# A helical minibinder for Heliobacterium pyridoxamine 5'-phosphate oxidase

A tryptophan, set beside a proline on a strand, marks this site on pyridoxamine 5'-phosphate oxidase from Heliobacterium. A short helix and nearby loops complete the surface, and the binder is a helical protein of 63 residues.

Target sequence: MKEAIEFLNAHKTGCFATVENGKPRVRPWAFMLEDGGKFWFCTANNKDVYRQLKENPHMEFTSWEVFTIFRISGEVKFSQDIEMKKKILEENPGLKSLYGANDPVFEIFYLEHGNISFAGKTYEF

Starting binder: MSESARTITAILEGARNGNYDEGKSTKQFEKIMKKFKKEGDDTALVLALSAYDQFLEAVKKHQ

The predicted pose of the binder on its target:
Amino acid sequence: MKEAIEFLNAHKTGCFATVENGKPRVRPWAFMLEDGGKFWFCTANNKDVYRQLKENPHMEFTSWEVFTIFRISGEVKFSQDIEMKKKILEENPGLKSLYGANDPVFEIFYLEHGNISFAGKTYEF
Amino acid sequence: MSESARTITAILEGARNGNYDEGKSTKQFEKIMKKFKKEGDDTALVLALSAYDQFLEAVKKHQ
């Protein structure tokens, strides 16, 4: 599991899948950070990703390097944790130039339970 | 290929070769990211943010 998290931190940009009216939706998206067994992402609350996740919290994210593939899936929860918003922005200078931690449109969400697939192994967490 | 894509490509190629102006390029990235945010183009915004991270990493390697 530690090696899977290290890979994810080195390959944060990938594809993010959601559900809309029983159909798959996918787009390029970015992982933010792992902290205390939670895998954090962000969005803006005026975006399709936000609406789709509020209606159906199931997601999957994948990133890769050549033939090495990371996948994570589960049900997300949204958070208003201002300290985590600050941490995400501090670790992502481009995002910090666009959003403040107190911006009402800036939303963070996480997986606490789900499945990880990495290097031929599967982890339930 | 769009104007933003050409700009980003040129900045990244320069940075990998040690040919960069960090202040100028940061302003160019910020303009592009703000443009995509305003347009609501989430895919382009995510990719611009990723490219900016690549730029910062390349600059760090040359310091």

At the start, binder helix 2 lies against target G94, S97, L98 and Y99. Helix 3 shares that region and also reaches target T13, P28, W29 and K47. Each candidate is made from and compared with the parent, meaning the best design so far, and mutated positions always belong to the binder. All structures and outcomes here are computed rather than measured, so real binding may differ.

## Helix 2 and the start of helix 3

The first candidate changes K to I at position 37, where the helix 2 lysine rests against target L98 and Y99 and hydrogen bonds to the L98 backbone. It is predicted to bind far worse, and the parent stays. The mutant cannot be placed reliably on the target. A short, branched isoleucine presumably cannot replace the reach and polar tip of lysine.

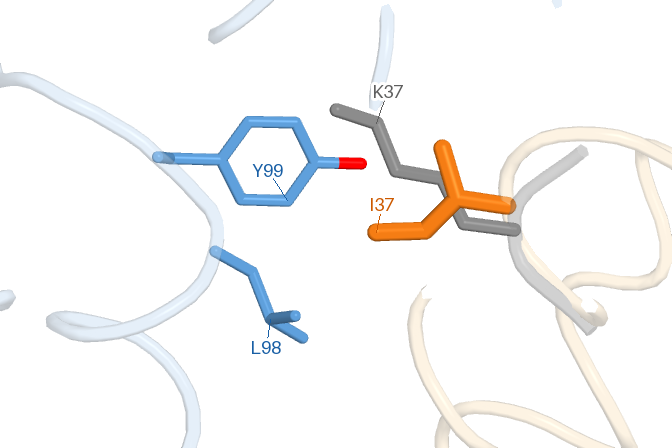
K to I at position 37 near target L98 and Y99, with the old side chain in gray, the new one in orange and target residues in blue. Each close-up shows one of several predicted models, with close polar atoms joined by dashes; the text goes by what most predictions agree on, which may be fewer bonds.

Next come E to I at position 30, which touches target S97 from helix 2, and T to D at position 43, which touches target P28 from helix 3. Predicted affinity increases greatly, and this becomes the parent. Both new residues keep the same partners, while binder K37 loses its backbone hydrogen bond. Aspartate may suit the positive charge of nearby target R27, and isoleucine may be easier to bury than glutamate, but neither mutation can be credited alone.

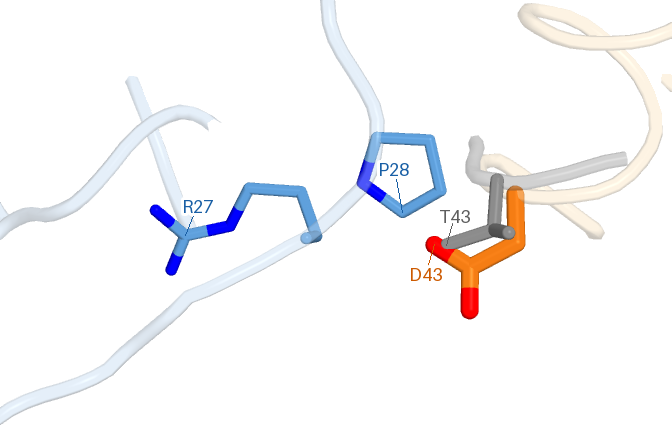
T to D at position 43, with target R27 and P28.

## Helix 3 and the supporting scaffold

One candidate combines V to Q at position 46 with L to F at position 49. The valine sits on target P28 and W29, and the leucine on target G94, L95 and L98. The modelled interaction gets much weaker, so neither is kept. Both replacements meet the same partners, but binder L47 takes over from binder D43 against target P28. A polar amide on a nonpolar patch, or a bulky ring against the target helix, could spoil the fit.

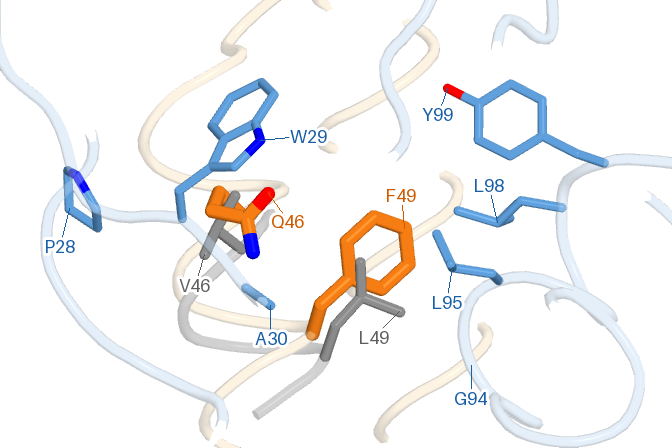
V to Q at position 46 and L to F at position 49, with target P28, W29, G94, L95 and L98.

A to I at position 51 alters a helix 3 residue that has no lasting contact with the target. The candidate scores above the parent and replaces it. Isoleucine makes no lasting contact either, so the interface does not explain the gain. The larger side chain may improve packing within the binder.

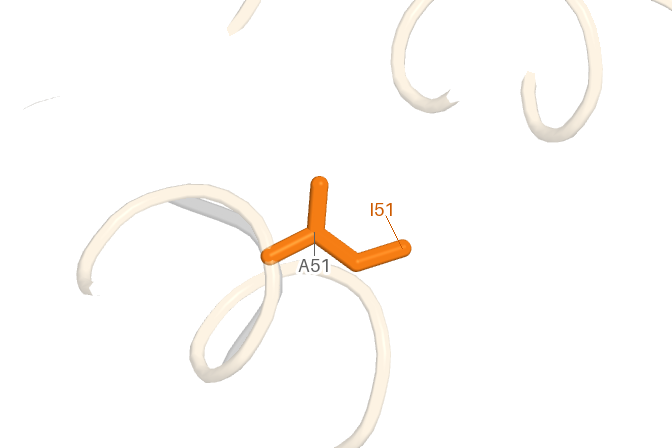
A to I at position 51, with no target residue close enough to draw.

I to L at position 11 in helix 1 comes with K to R at position 27 in helix 2, and neither original residue engages the target. Predicted affinity is about the same, and the parent is retained. The new side chains also stay out of the interface, and both preserve the chemistry of the old ones.

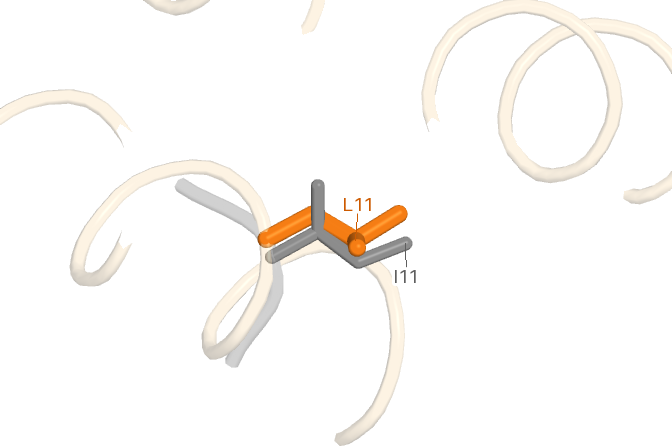
I to L at position 11, with no target residue within drawing range.

## Contacts around target P28 and L98

K to L at position 37 is paired with D to P at position 43. In the parent, the lysine lies along target L98 and Y99 and the aspartate meets target P28. The pair is computed to be strongly unfavorable and is dropped. No dependable binding arrangement emerges. Both mutations remove a charge, and proline may also disturb the start of helix 3, so the cause is uncertain.

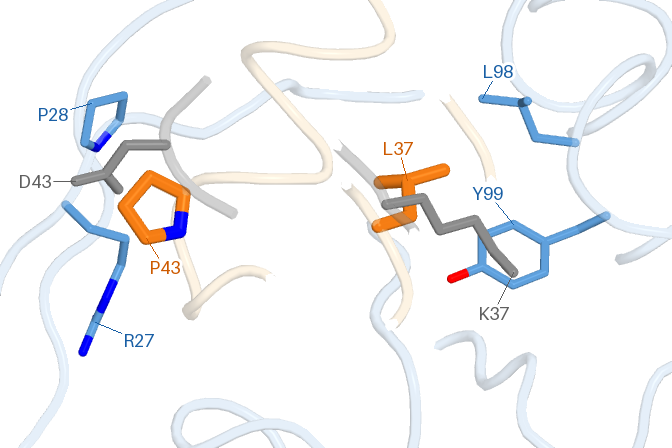
K to L at position 37 and D to P at position 43, with target R27, P28, L98 and Y99.

Another candidate carries D to T at position 42 and V to W at position 46. The aspartate forms a salt bridge with target K47, and the valine covers target P28 and W29. It scores far below the parent. Threonine only grazes target W29 and K47, while tryptophan keeps the valine's partners and adds target A30, M32 and C42. Binder K37 regains its hydrogen bond, but binder L49 leaves target L98. The large ring may make its extra contacts at the expense of packing nearby, and the lost salt bridge may also matter.

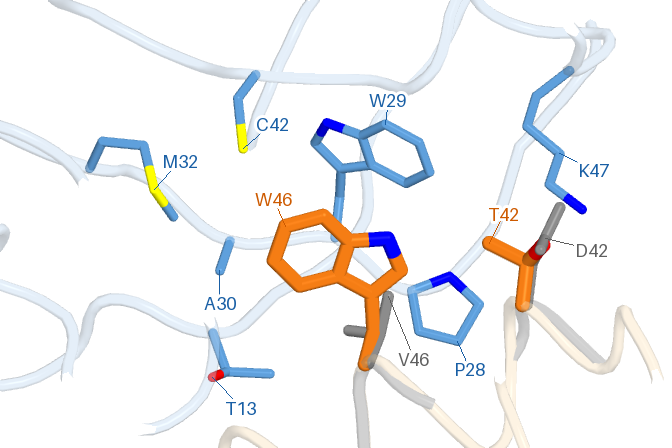
D to T at position 42 and V to W at position 46, with target P28, W29, A30, M32, C42 and K47.

## Facing the target helix

K to F at position 37 and L to H at position 49 both change neighbors of target L98. The lysine also touches target Y99, and the leucine target G94 and L95. Predicted affinity decreases sharply. Phenylalanine keeps the lysine's partners, but histidine trades target L98 for N92, and binder M33 also loses target L98. Poorer coverage of that leucine is a plausible cause, to which either mutation could contribute.

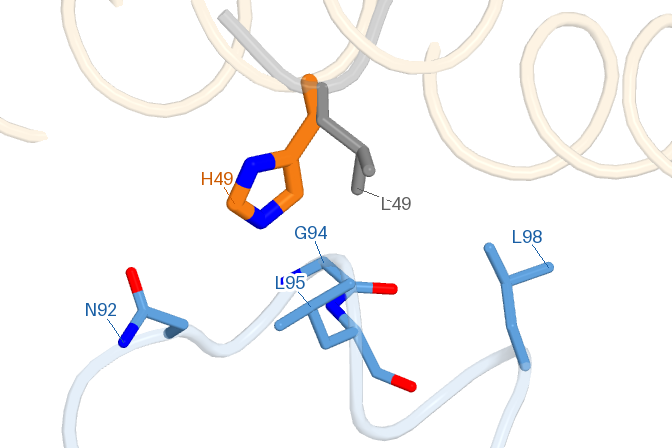
L to H at position 49, with target N92, G94, L95 and L98.

D to N at position 43, beside target P28, is tried with L to F at position 49, over target G94, L95 and L98. This candidate is predicted to bind much worse. Asparagine still touches target P28, while phenylalanine misses target L98. Both candidates with this phenylalanine fare badly, which suggests a poor fit for the ring, although the lost charge at position 43 could also be responsible here.

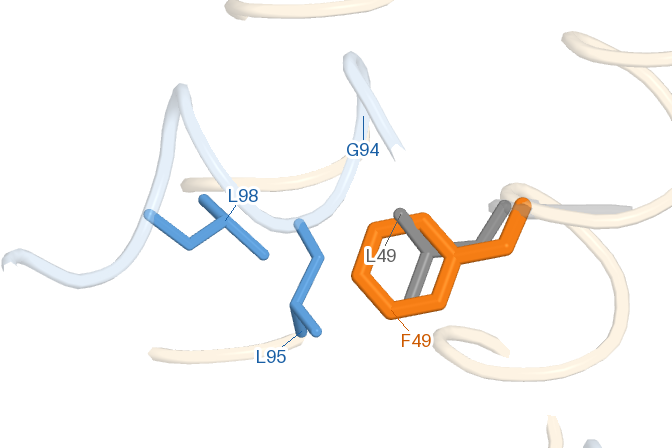
L to F at position 49, with target G94, L95 and L98.

Y to W at position 52 enlarges the helix 3 ring that lies on target P93 and G94. The modelled interaction gets weaker, and tyrosine stays. Tryptophan touches the same residues, so the contacts offer no explanation. The smaller ring may simply match this end of the target helix better.

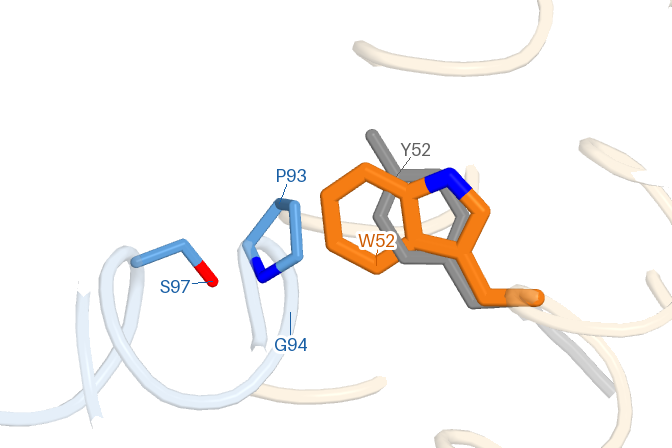
Y to W at position 52, with target P93, G94 and S97.

L to R at position 49 is joined by L to A at position 56. The first leucine spans target G94, L95 and L98, and the second, farther along helix 3, meets target P93. The combination is computed to be very unfavorable. Arginine keeps target L95 and L98 but loses G94, and alanine makes no steady contact. Binder M33 and K34 come away from target L98, although binder K37 recovers its hydrogen bond. A charge in a nonpolar patch and an uncovered proline are both likely costs.

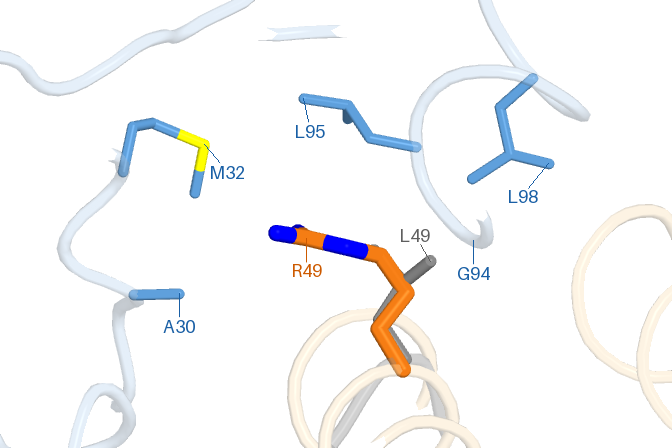
L to R at position 49, with target A30, M32, G94, L95 and L98.

## The polar start of helix 3

D to S at position 43 replaces the aspartate next to target P28, with no other mutation. Predicted affinity decreases steeply. The binder settles in a different pose, where serine only brushes target K12, T13, A30, F31 and N92. This isolates the aspartate as important to the prediction, perhaps because its charge helps orient helix 3 near target R27.

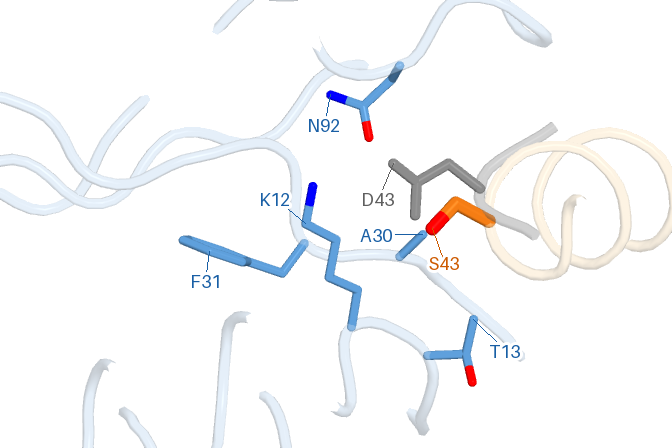
D to S at position 43, with the old binder laid onto the new pose beside target K12, T13, A30, F31 and N92.

T to V at position 9, a helix 1 site outside the interface, accompanies D to S at position 42, the salt bridge partner of target K47. The candidate is predicted to bind better and becomes the parent. Serine touches target K47 and hydrogen bonds to it, while valine makes no steady target contact. A neutral hydrogen bond therefore seems sufficient here, though the gain could come from either mutation.

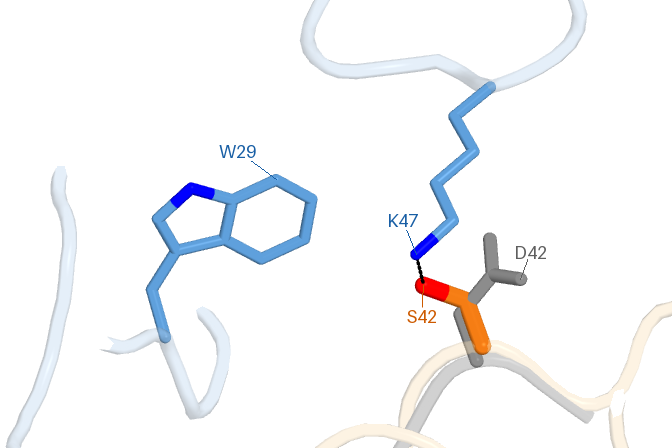
D to S at position 42, with target W29 and K47.

## Packing along helices 2 and 3

I to V at position 30 shortens the side chain resting on target S97. The candidate scores about level with the parent, which keeps its isoleucine. Valine holds the same contact, suggesting that the extra carbon contributes little.

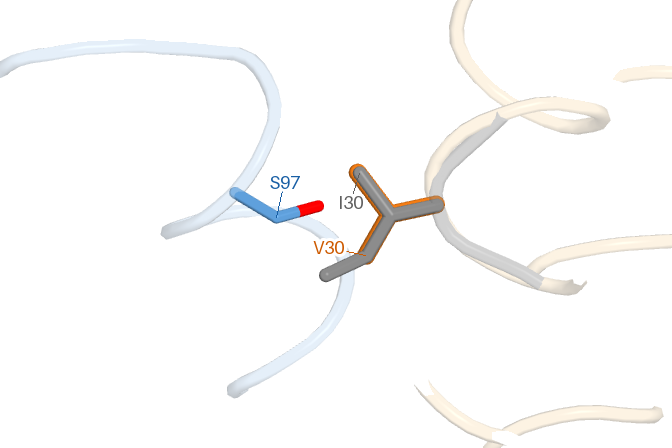
I to V at position 30, with target S97.

L to E at position 49 puts an acid where leucine meets target G94, L95 and L98. The modelled interaction gets far weaker. Glutamate retains only target L98, and binder K34 loses its contact with that residue. The likely cost is a carboxylate shielded from water on a nonpolar surface, together with the loss of leucine's close fit.

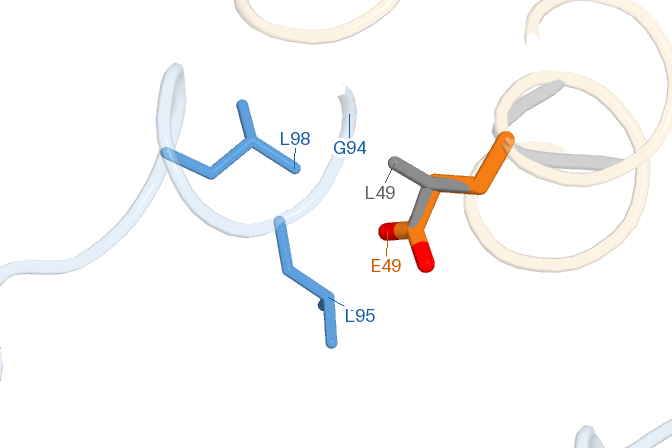
L to E at position 49, with target G94, L95 and L98.

K to R at position 27, outside the interface, returns alongside V to A at position 46, which contacts target P28 and W29. The pair is predicted to bind worse and is set aside. Arginine still makes no steady contact, and alanine reaches only target P28. Binder S42 loses its hydrogen bond to target K47, and binder L49 loses target L98. Alanine is the likelier cause, since the earlier candidate with this arginine shows little change.

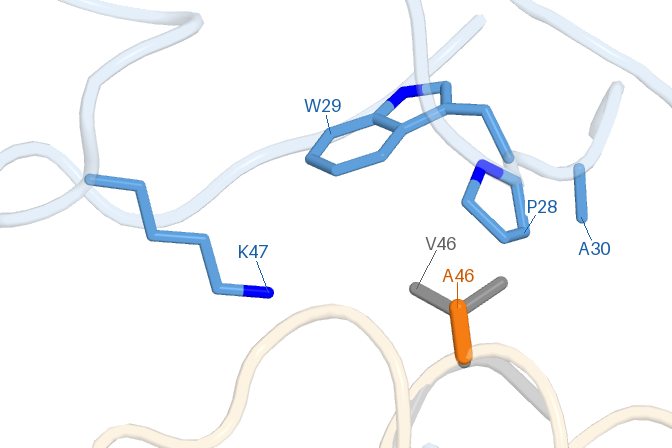
V to A at position 46, with target P28, W29, A30 and K47.

D to F at position 43 and L to Y at position 45 introduce rings where helix 3 touches target P28 and L98, respectively. The candidate scores far below the parent. Its placement is too uncertain for contacts to be read. Removing the aspartate may be enough to explain this, so the effect of tyrosine remains unknown.

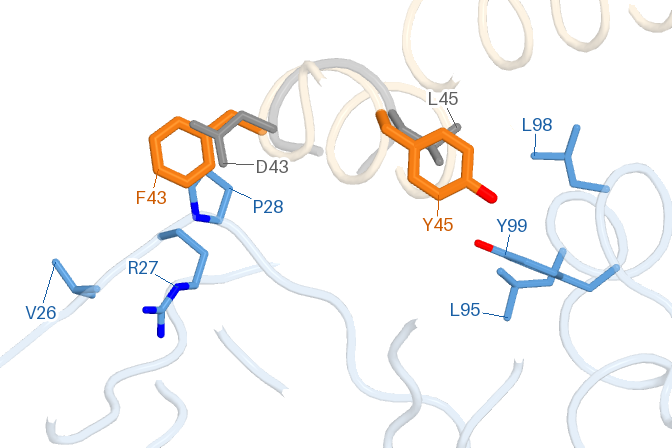
D to F at position 43 and L to Y at position 45, with target R27, P28, L95, L98 and Y99.

## The whole interface

The best design carries T to V at position 9, E to I at position 30, D to S at position 42, T to D at position 43 and A to I at position 51. It is predicted to bind far better than the start, and its interface is modelled with confidence.

Final binder: MSESARTIVAILEGARNGNYDEGKSTKQFIKIMKKFKKEGDSDALVLALSIYDQFLEAVKKHQ

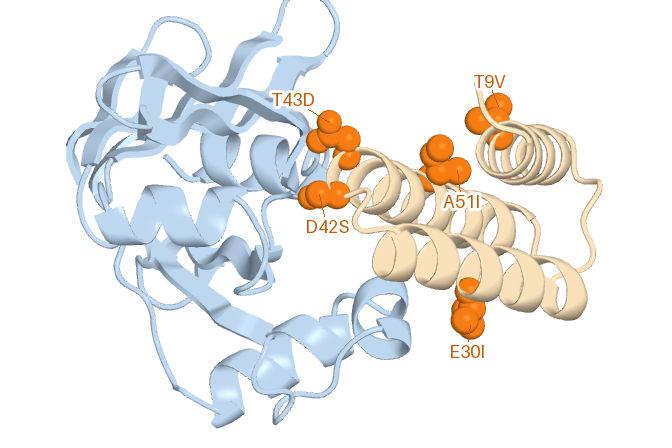
The final complex, with the target in pale blue, the binder in pale orange and side chains that differ from the start as orange spheres.

The predictions favor medium-sized aliphatic side chains at the center of helix 3: binder V46 on target P28 and W29, and binder L49 on target G94, L95 and L98. Around them, binder M33, K34, K37 and L45 cover target L98, binder Y52 and L56 cover target P93, and binder S50 hydrogen bonds to target T13. Tyrosine is preferred to tryptophan at position 52, while isoleucine and valine serve about equally at position 30.

Among the polar contacts, the predictions favor lysine at position 37, aspartate at position 43 and a small partner for target K47, such as serine, at position 42. They also favor isoleucine over alanine at position 51, outside the interface. They disfavor candidates with charged or aromatic residues at position 49, with a polar, much larger or smaller residue at position 46, or with a nonpolar residue at position 37, although much of that evidence comes from paired mutations. Above all, they favor keeping target L98 well covered and the aspartate in place beside target P28.